User: The target is a PepSY domain-containing protein from Pseudomonadota: MTIHKNLSMVMLTAALLASRAALADAPGADWITNQQAIQKLTEQGYANAYLKADDGHWEGEATKNGHIYELHVDPHSGAITKSERKH

The starting minibinder is: NSAEDEALELLRIFAEFERIIREMARKAPGSDNMELVIKMFQNVLEGPDVEDARQALESARNLLAA

Modelled complex:
Amino acid sequence: MTIHKNLSMVMLTAALLASRAALADAPGADWITNQQAIQKLTEQGYANAYLKADDGHWEGEATKNGHIYELHVDPHSGAITKSERKH
Amino acid sequence: NSAEDEALELLRIFAEFERIIREMARKAPGSDNMELVIKMFQNVLEGPDVEDARQALESARNLLAA
């Protein structure tokens, strides 16, 4: 039913937002955004990046020159502070 | 509303990630790109906002096509 569908979507939305907000590692309010951090990687020739907030920095993986790298990006400057080839 | 629209989009993104991973498992089982896409999906499930999830899905599509 359309009315029940709207109420169900509100409850699902609240559950999704609550689940996501309950995760411990959220970016600080003064950090560059996830997209800005990914853009910093793109400027250095990385592609297909994901980054998450972890241990006070943007952390994740990307591809470059056919290889996968583990990366850290400084949350204030956008500097790449770690680039380690995994494969 | 905006929150409902985001939840619906996240659900669609989740479904698309599953489809991509299944296709990668058929084409190149156990590949490094498949492992990367699985990690992207885990990250999407754990909490980036819908815009970050859209970015991750675009990357997953690129890796499937590569």

Every structure and every verdict on binding here comes from prediction, not measurement.

The first round makes L11N, K39A and E46F in the binder. What happens?

Expert: L11 in helix 1 has no steady contact. In helix 2, K39 rests on target Y50 and forms a salt bridge with E61, while E46 grazes target R20, L23 and K52. Computed binding drops sharply, and no reliable pose emerges. Losing the salt bridge may contribute, but the three effects cannot be separated.

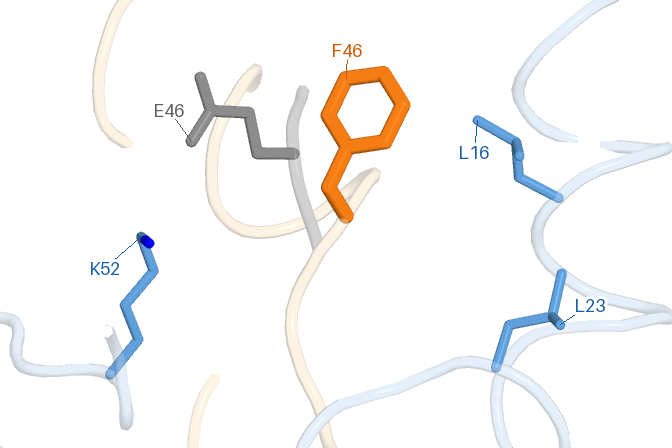
E46F near target L16, L23 and K52, with the old side chain gray, the new one orange and target residues blue. Dashes in these pictures mark polar contacts in a single prediction; a bond that most other predictions lack is treated as absent in the text.

User: What about N43D in helix 2?

Expert: N43 lies against target Y50 and hydrogen-bonds to the L51 backbone. The mutant is predicted to bind much more weakly. Aspartate keeps the Y50 contact and pairs with target K52, but the binder shifts and its L36 leaves Y50. The new charge apparently cannot replace the amide's hydrogen bond.

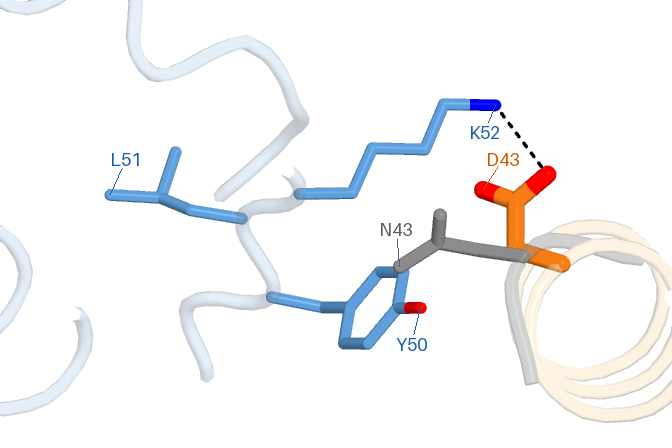
N43D with target Y50, L51 and K52.

User: And L8F, where helix 1 meets target M9?

Expert: Computed binding is essentially unchanged. Phenylalanine sits against target V10 instead, probably trading one hydrophobic contact for another. The starting design remains the baseline.

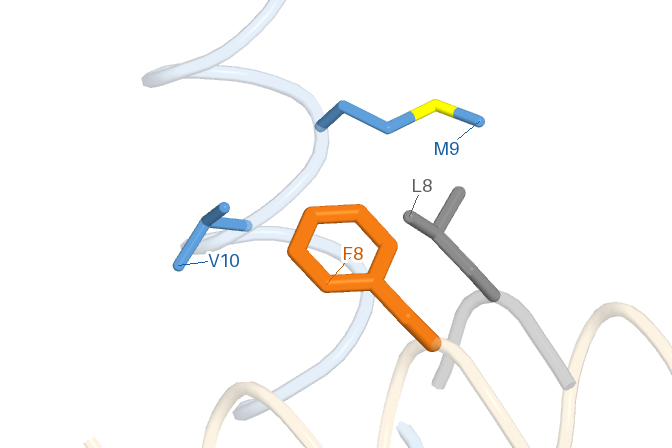
L8F beside target M9 and V10.

User: How do A3F, L10F and Q55E fare together?

Expert: In helix 1, A3 skims target T13 and L17, and L10 leans on target R20. Q55 in helix 3 meets target I38. The combination is predicted to impair binding severely. The binder has no dependable placement, so crowding by the two rings is only a guess.

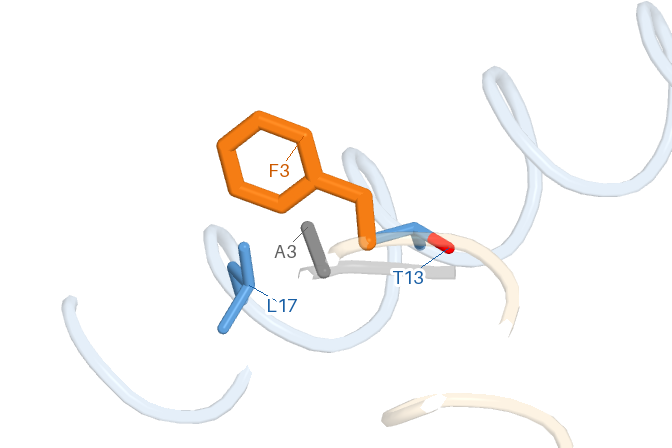
A3F, overlaid on the baseline pose, with target T13 and L17.

User: What do N33Y, S59N and A66Q do?

Expert: N33 in helix 2 just reaches target I68, S59 in helix 3 contacts target N48, and the terminal A66 has no steady partner. Computed binding goes up, and all three mutations enter the baseline. Y33 now packs against I68, while N59 keeps the N48 contact and hydrogen-bonds to the target's A49 backbone. Q66 only brushes N48, so the ring and the hydrogen bond are the likelier contributors, though neither is tested alone.

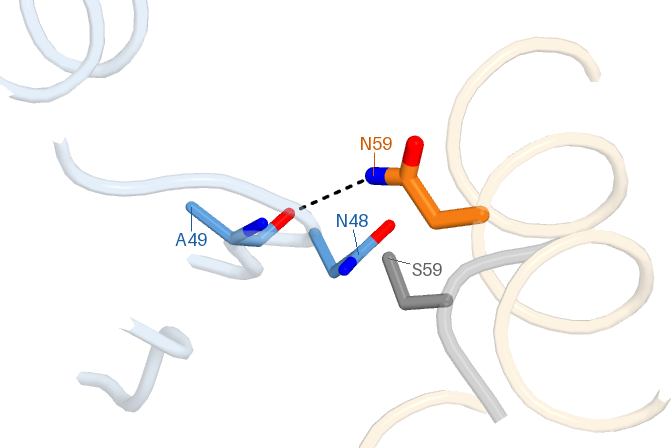
S59N with target N48 and A49.

User: What about G47N, in the loop after helix 2?

Expert: G47 lightly touches target R20. The mutant is predicted to bind more tightly and becomes the baseline. N47 grazes target A24, D25 and K52, while binder D52 loses its packing against target N34. Such faint contacts do not explain the gain; a change in the loop's preferred shape might.

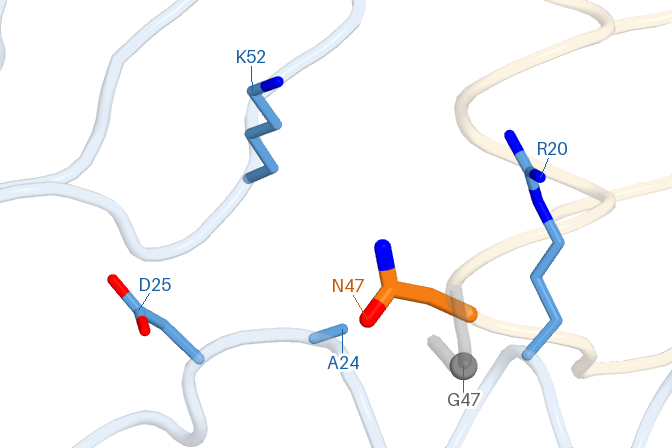
G47N among target R20, A24, D25 and K52.

User: Next are L8R, L11E and Q42R.

Expert: In this baseline, L8 and L11 rest on target V10 and T13 respectively, and Q42 in helix 2 has no stable contact. Computed binding holds level, so the mutations are not kept. The pose moves, neither arginine finds a partner, and E11 barely reaches target S8. The two leucines seem dispensable.

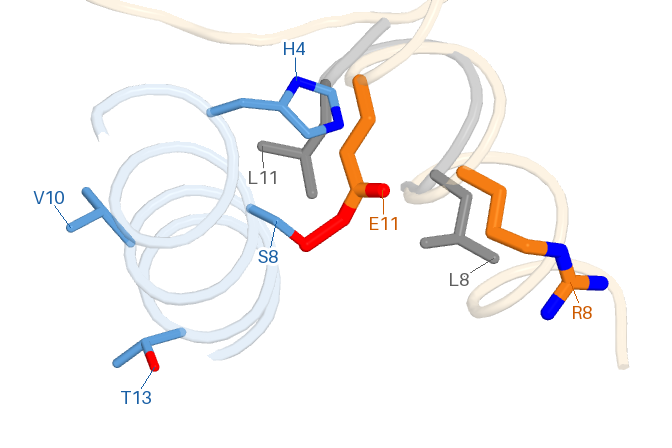
L11E and L8R with target H4, S8, V10 and T13.

User: And L11E alone, replacing the leucine on target T13?

Expert: It is predicted to bind about as well as the baseline, which stays. Glutamate settles against target V10, suggesting that this position tolerates a charged side chain.

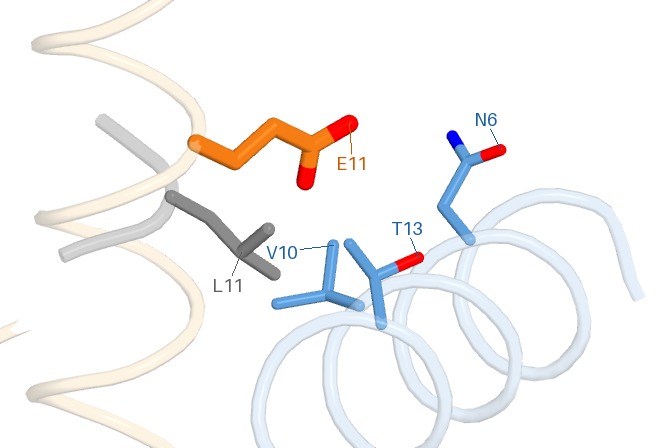
L11E near target N6, V10 and T13.

User: What comes of D32E, N47T and P48D?

Expert: D32 in helix 2 contacts target H87. In the loop, N47 skims target A24, D25 and K52, and P48 sits on target L17 and A21. Computed binding goes down. E32 only grazes target I68 and H87, T47 has no steady partner, and D48 scarcely reaches L17. All three positions lose contact, so any could be responsible.

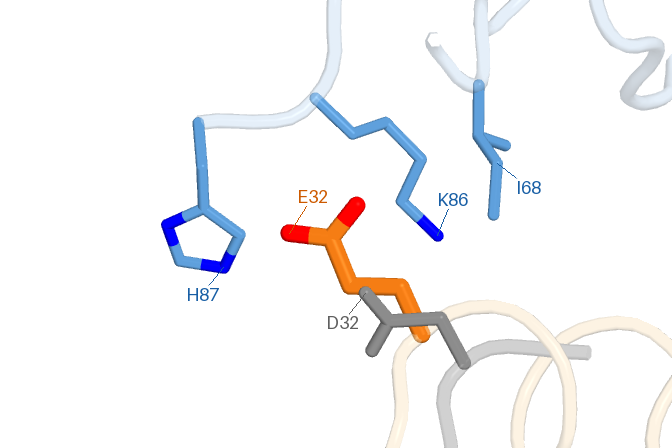
D32E with target I68, K86 and H87.

User: How about L36M, K39R and P48E?

Expert: L36 in helix 2 nestles among target Y50, E61 and I68. K39 contacts target Y50 and E61, and P48 covers target L17 and A21. Predicted binding hardly moves, and the baseline stands. M36 extends its contacts to target A62 and T63, R39 keeps the salt bridge but leaves Y50, and E48 has no lasting contact. Broader packing by methionine may offset the losses.

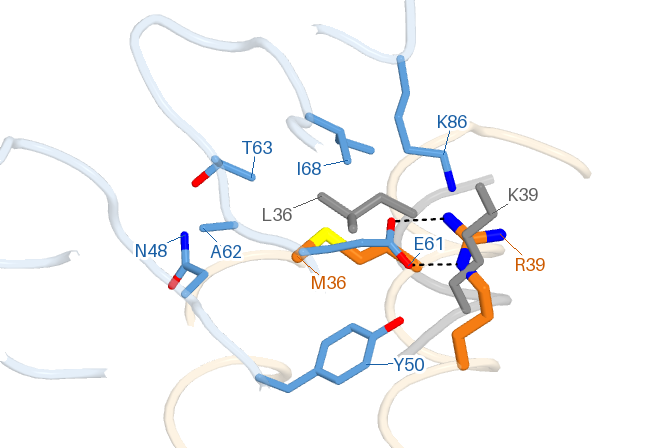
L36M and K39R with target Y50, E61, A62, T63, I68 and K86.

User: What does A7Q do in helix 1?

Expert: A7 only brushes target V10. The mutation is predicted to impair binding greatly. Glutamine finds no steady partner and the pose shifts. A small side chain may be needed to seat this helix, although the contacts do not show why.

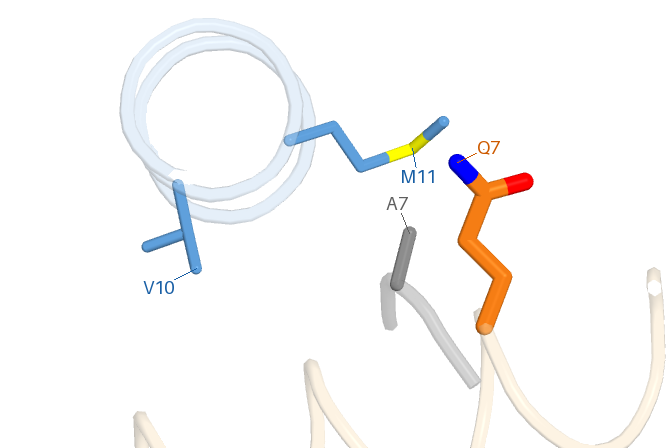
A7Q near target V10 and M11.

User: And L11I, L36I and L45Q?

Expert: L11 lies on target T13, L36 on target Y50, E61 and I68, and L45 in helix 2 grazes target L17 and R20. Computed binding falls steeply. I11 retains T13, and Q45 gains closer packing and a hydrogen bond to R20, but I36 loses E61. Beta-branched isoleucines suit helices less well than leucines, and a polar residue at 45 might disturb the binder's core, but neither explanation is isolated.

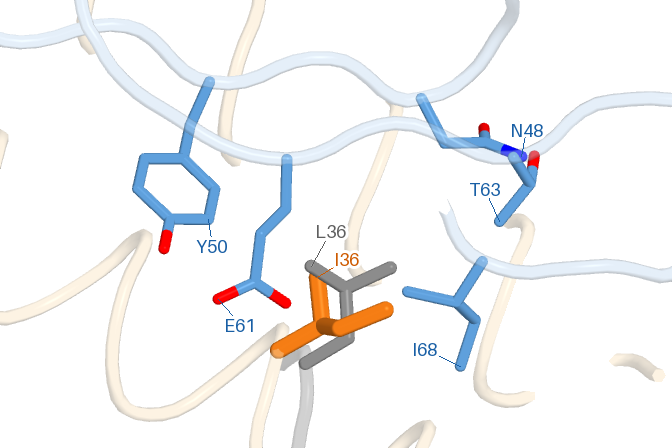
L36I among target N48, Y50, E61, T63 and I68.

User: What about Q42R alone, where glutamine has no steady target contact?

Expert: Computed binding stays about the same, and Q42 is retained. Arginine makes no stable contact either, so this position probably lies outside the interface.

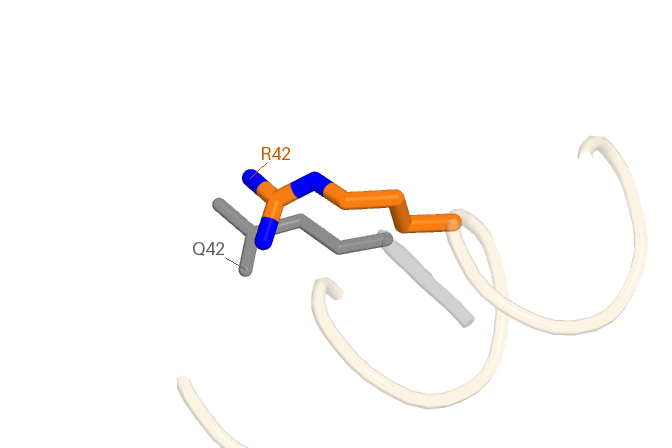
Q42R, with no target residue near enough to draw.

User: How do Y33H, N59R and L63F fare?

Expert: Y33 rests on target I68. In helix 3, N59 and L63 both contact target N48, and N59 also bonds to the target's A49 backbone. This variant is predicted to bind far more weakly, with no trustworthy pose. Bulkier side chains may crowd N48 and break the hydrogen bond, while histidine offers I68 less surface.

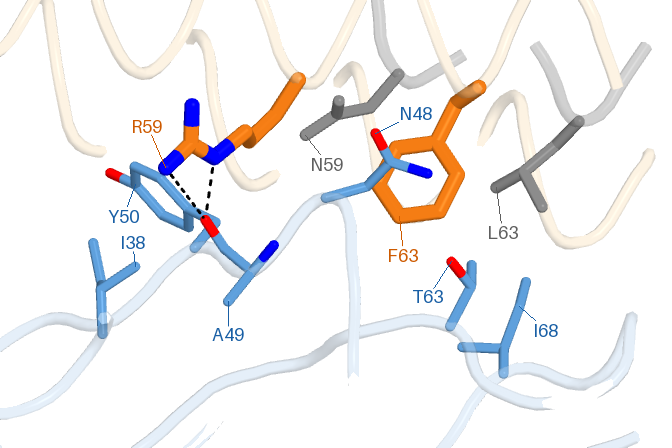
N59R and L63F with target residues including N48, A49 and Y50.

User: What happens with L45M, E46N and L63E?

Expert: L45 skims target L17 and R20, E46 skims target R20, A21, A24 and K52, and L63 leans on target N48. Computed binding goes down a long way, and the binder's placement becomes uncertain. Replacing hydrophobic L63 with a charge or removing the acid near two basic residues could each be costly.

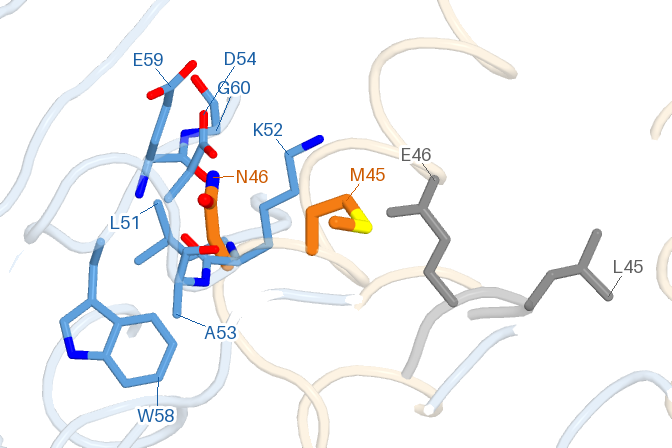
L45M and E46N, overlaid on the baseline pose, with target residues including L51, K52 and W58.

User: And Y33R, E46W and N47G?

Expert: Y33 packs against target I68, while E46 and N47 make light contacts around target A24 and K52. The set is predicted to impair binding heavily. R33 barely reaches I68, W46 meets target L23, and the G47 backbone hydrogen-bonds to target R20. These new contacts apparently cannot compensate for what is removed, consistent with the earlier preference for asparagine over glycine at 47.

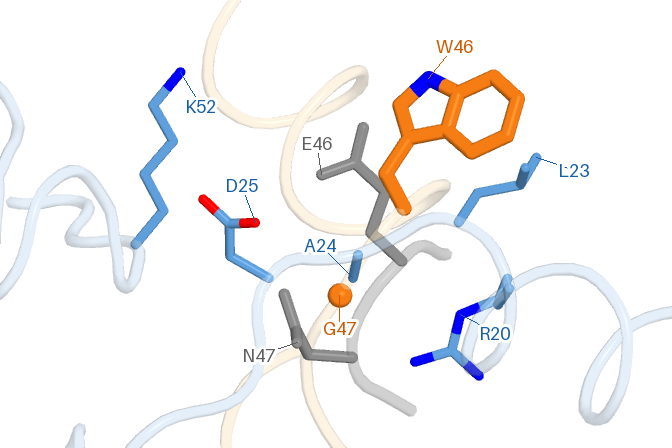
E46W and N47G with target R20, L23, A24, D25 and K52.

User: What about M40F in helix 2?

Expert: M40 fits against target N48 and Y50. Computed binding plunges. Phenylalanine holds no steady contact, the pose shifts, and binder L36 and K39 both come off Y50. A rigid ring probably cannot fit where flexible methionine does.

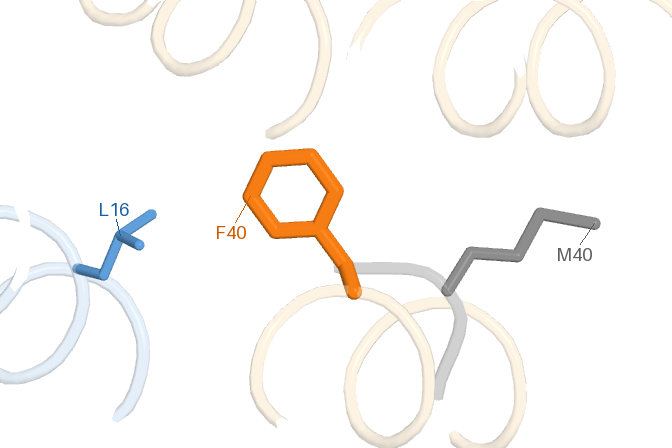
M40F, with the old binder overlaid on the new pose, near target L16.

User: Which design comes out best, and what does this target want?

Expert: The baseline carrying N33Y, G47N, S59N and A66Q is predicted to bind much more tightly than the start, with a confidently modelled interface: NSAEDEALELLRIFAEFERIIREMARKAPGSDYMELVIKMFQNVLENPDVEDARQALENARNLLAQ

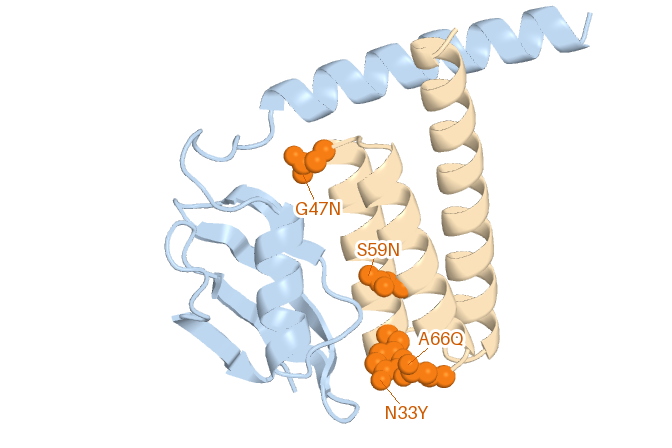
The whole complex, with the target pale blue, the binder pale orange and side chains that differ from the start as orange spheres.

The predictions favor helix 2 lying across target Y50, which binder L36, K39, M40 and N43 all contact. The clearest evidence, from single mutations, supports flexible methionine at 40, a neutral amide at 43, asparagine at 47 and a small residue at 7. Combined mutations suggest, less firmly, leucine or methionine at 36, a positive charge at 39 facing target E61, tyrosine at 33 against target I68, and N59 and L63 around target N48.

Binder positions 8, 11 and 42 tolerate some substitutions without predicted gain. The changes to avoid are phenylalanine at 40, aspartate at 43 and glutamine at 7, each of which shifts the modelled pose and sharply lowers computed binding.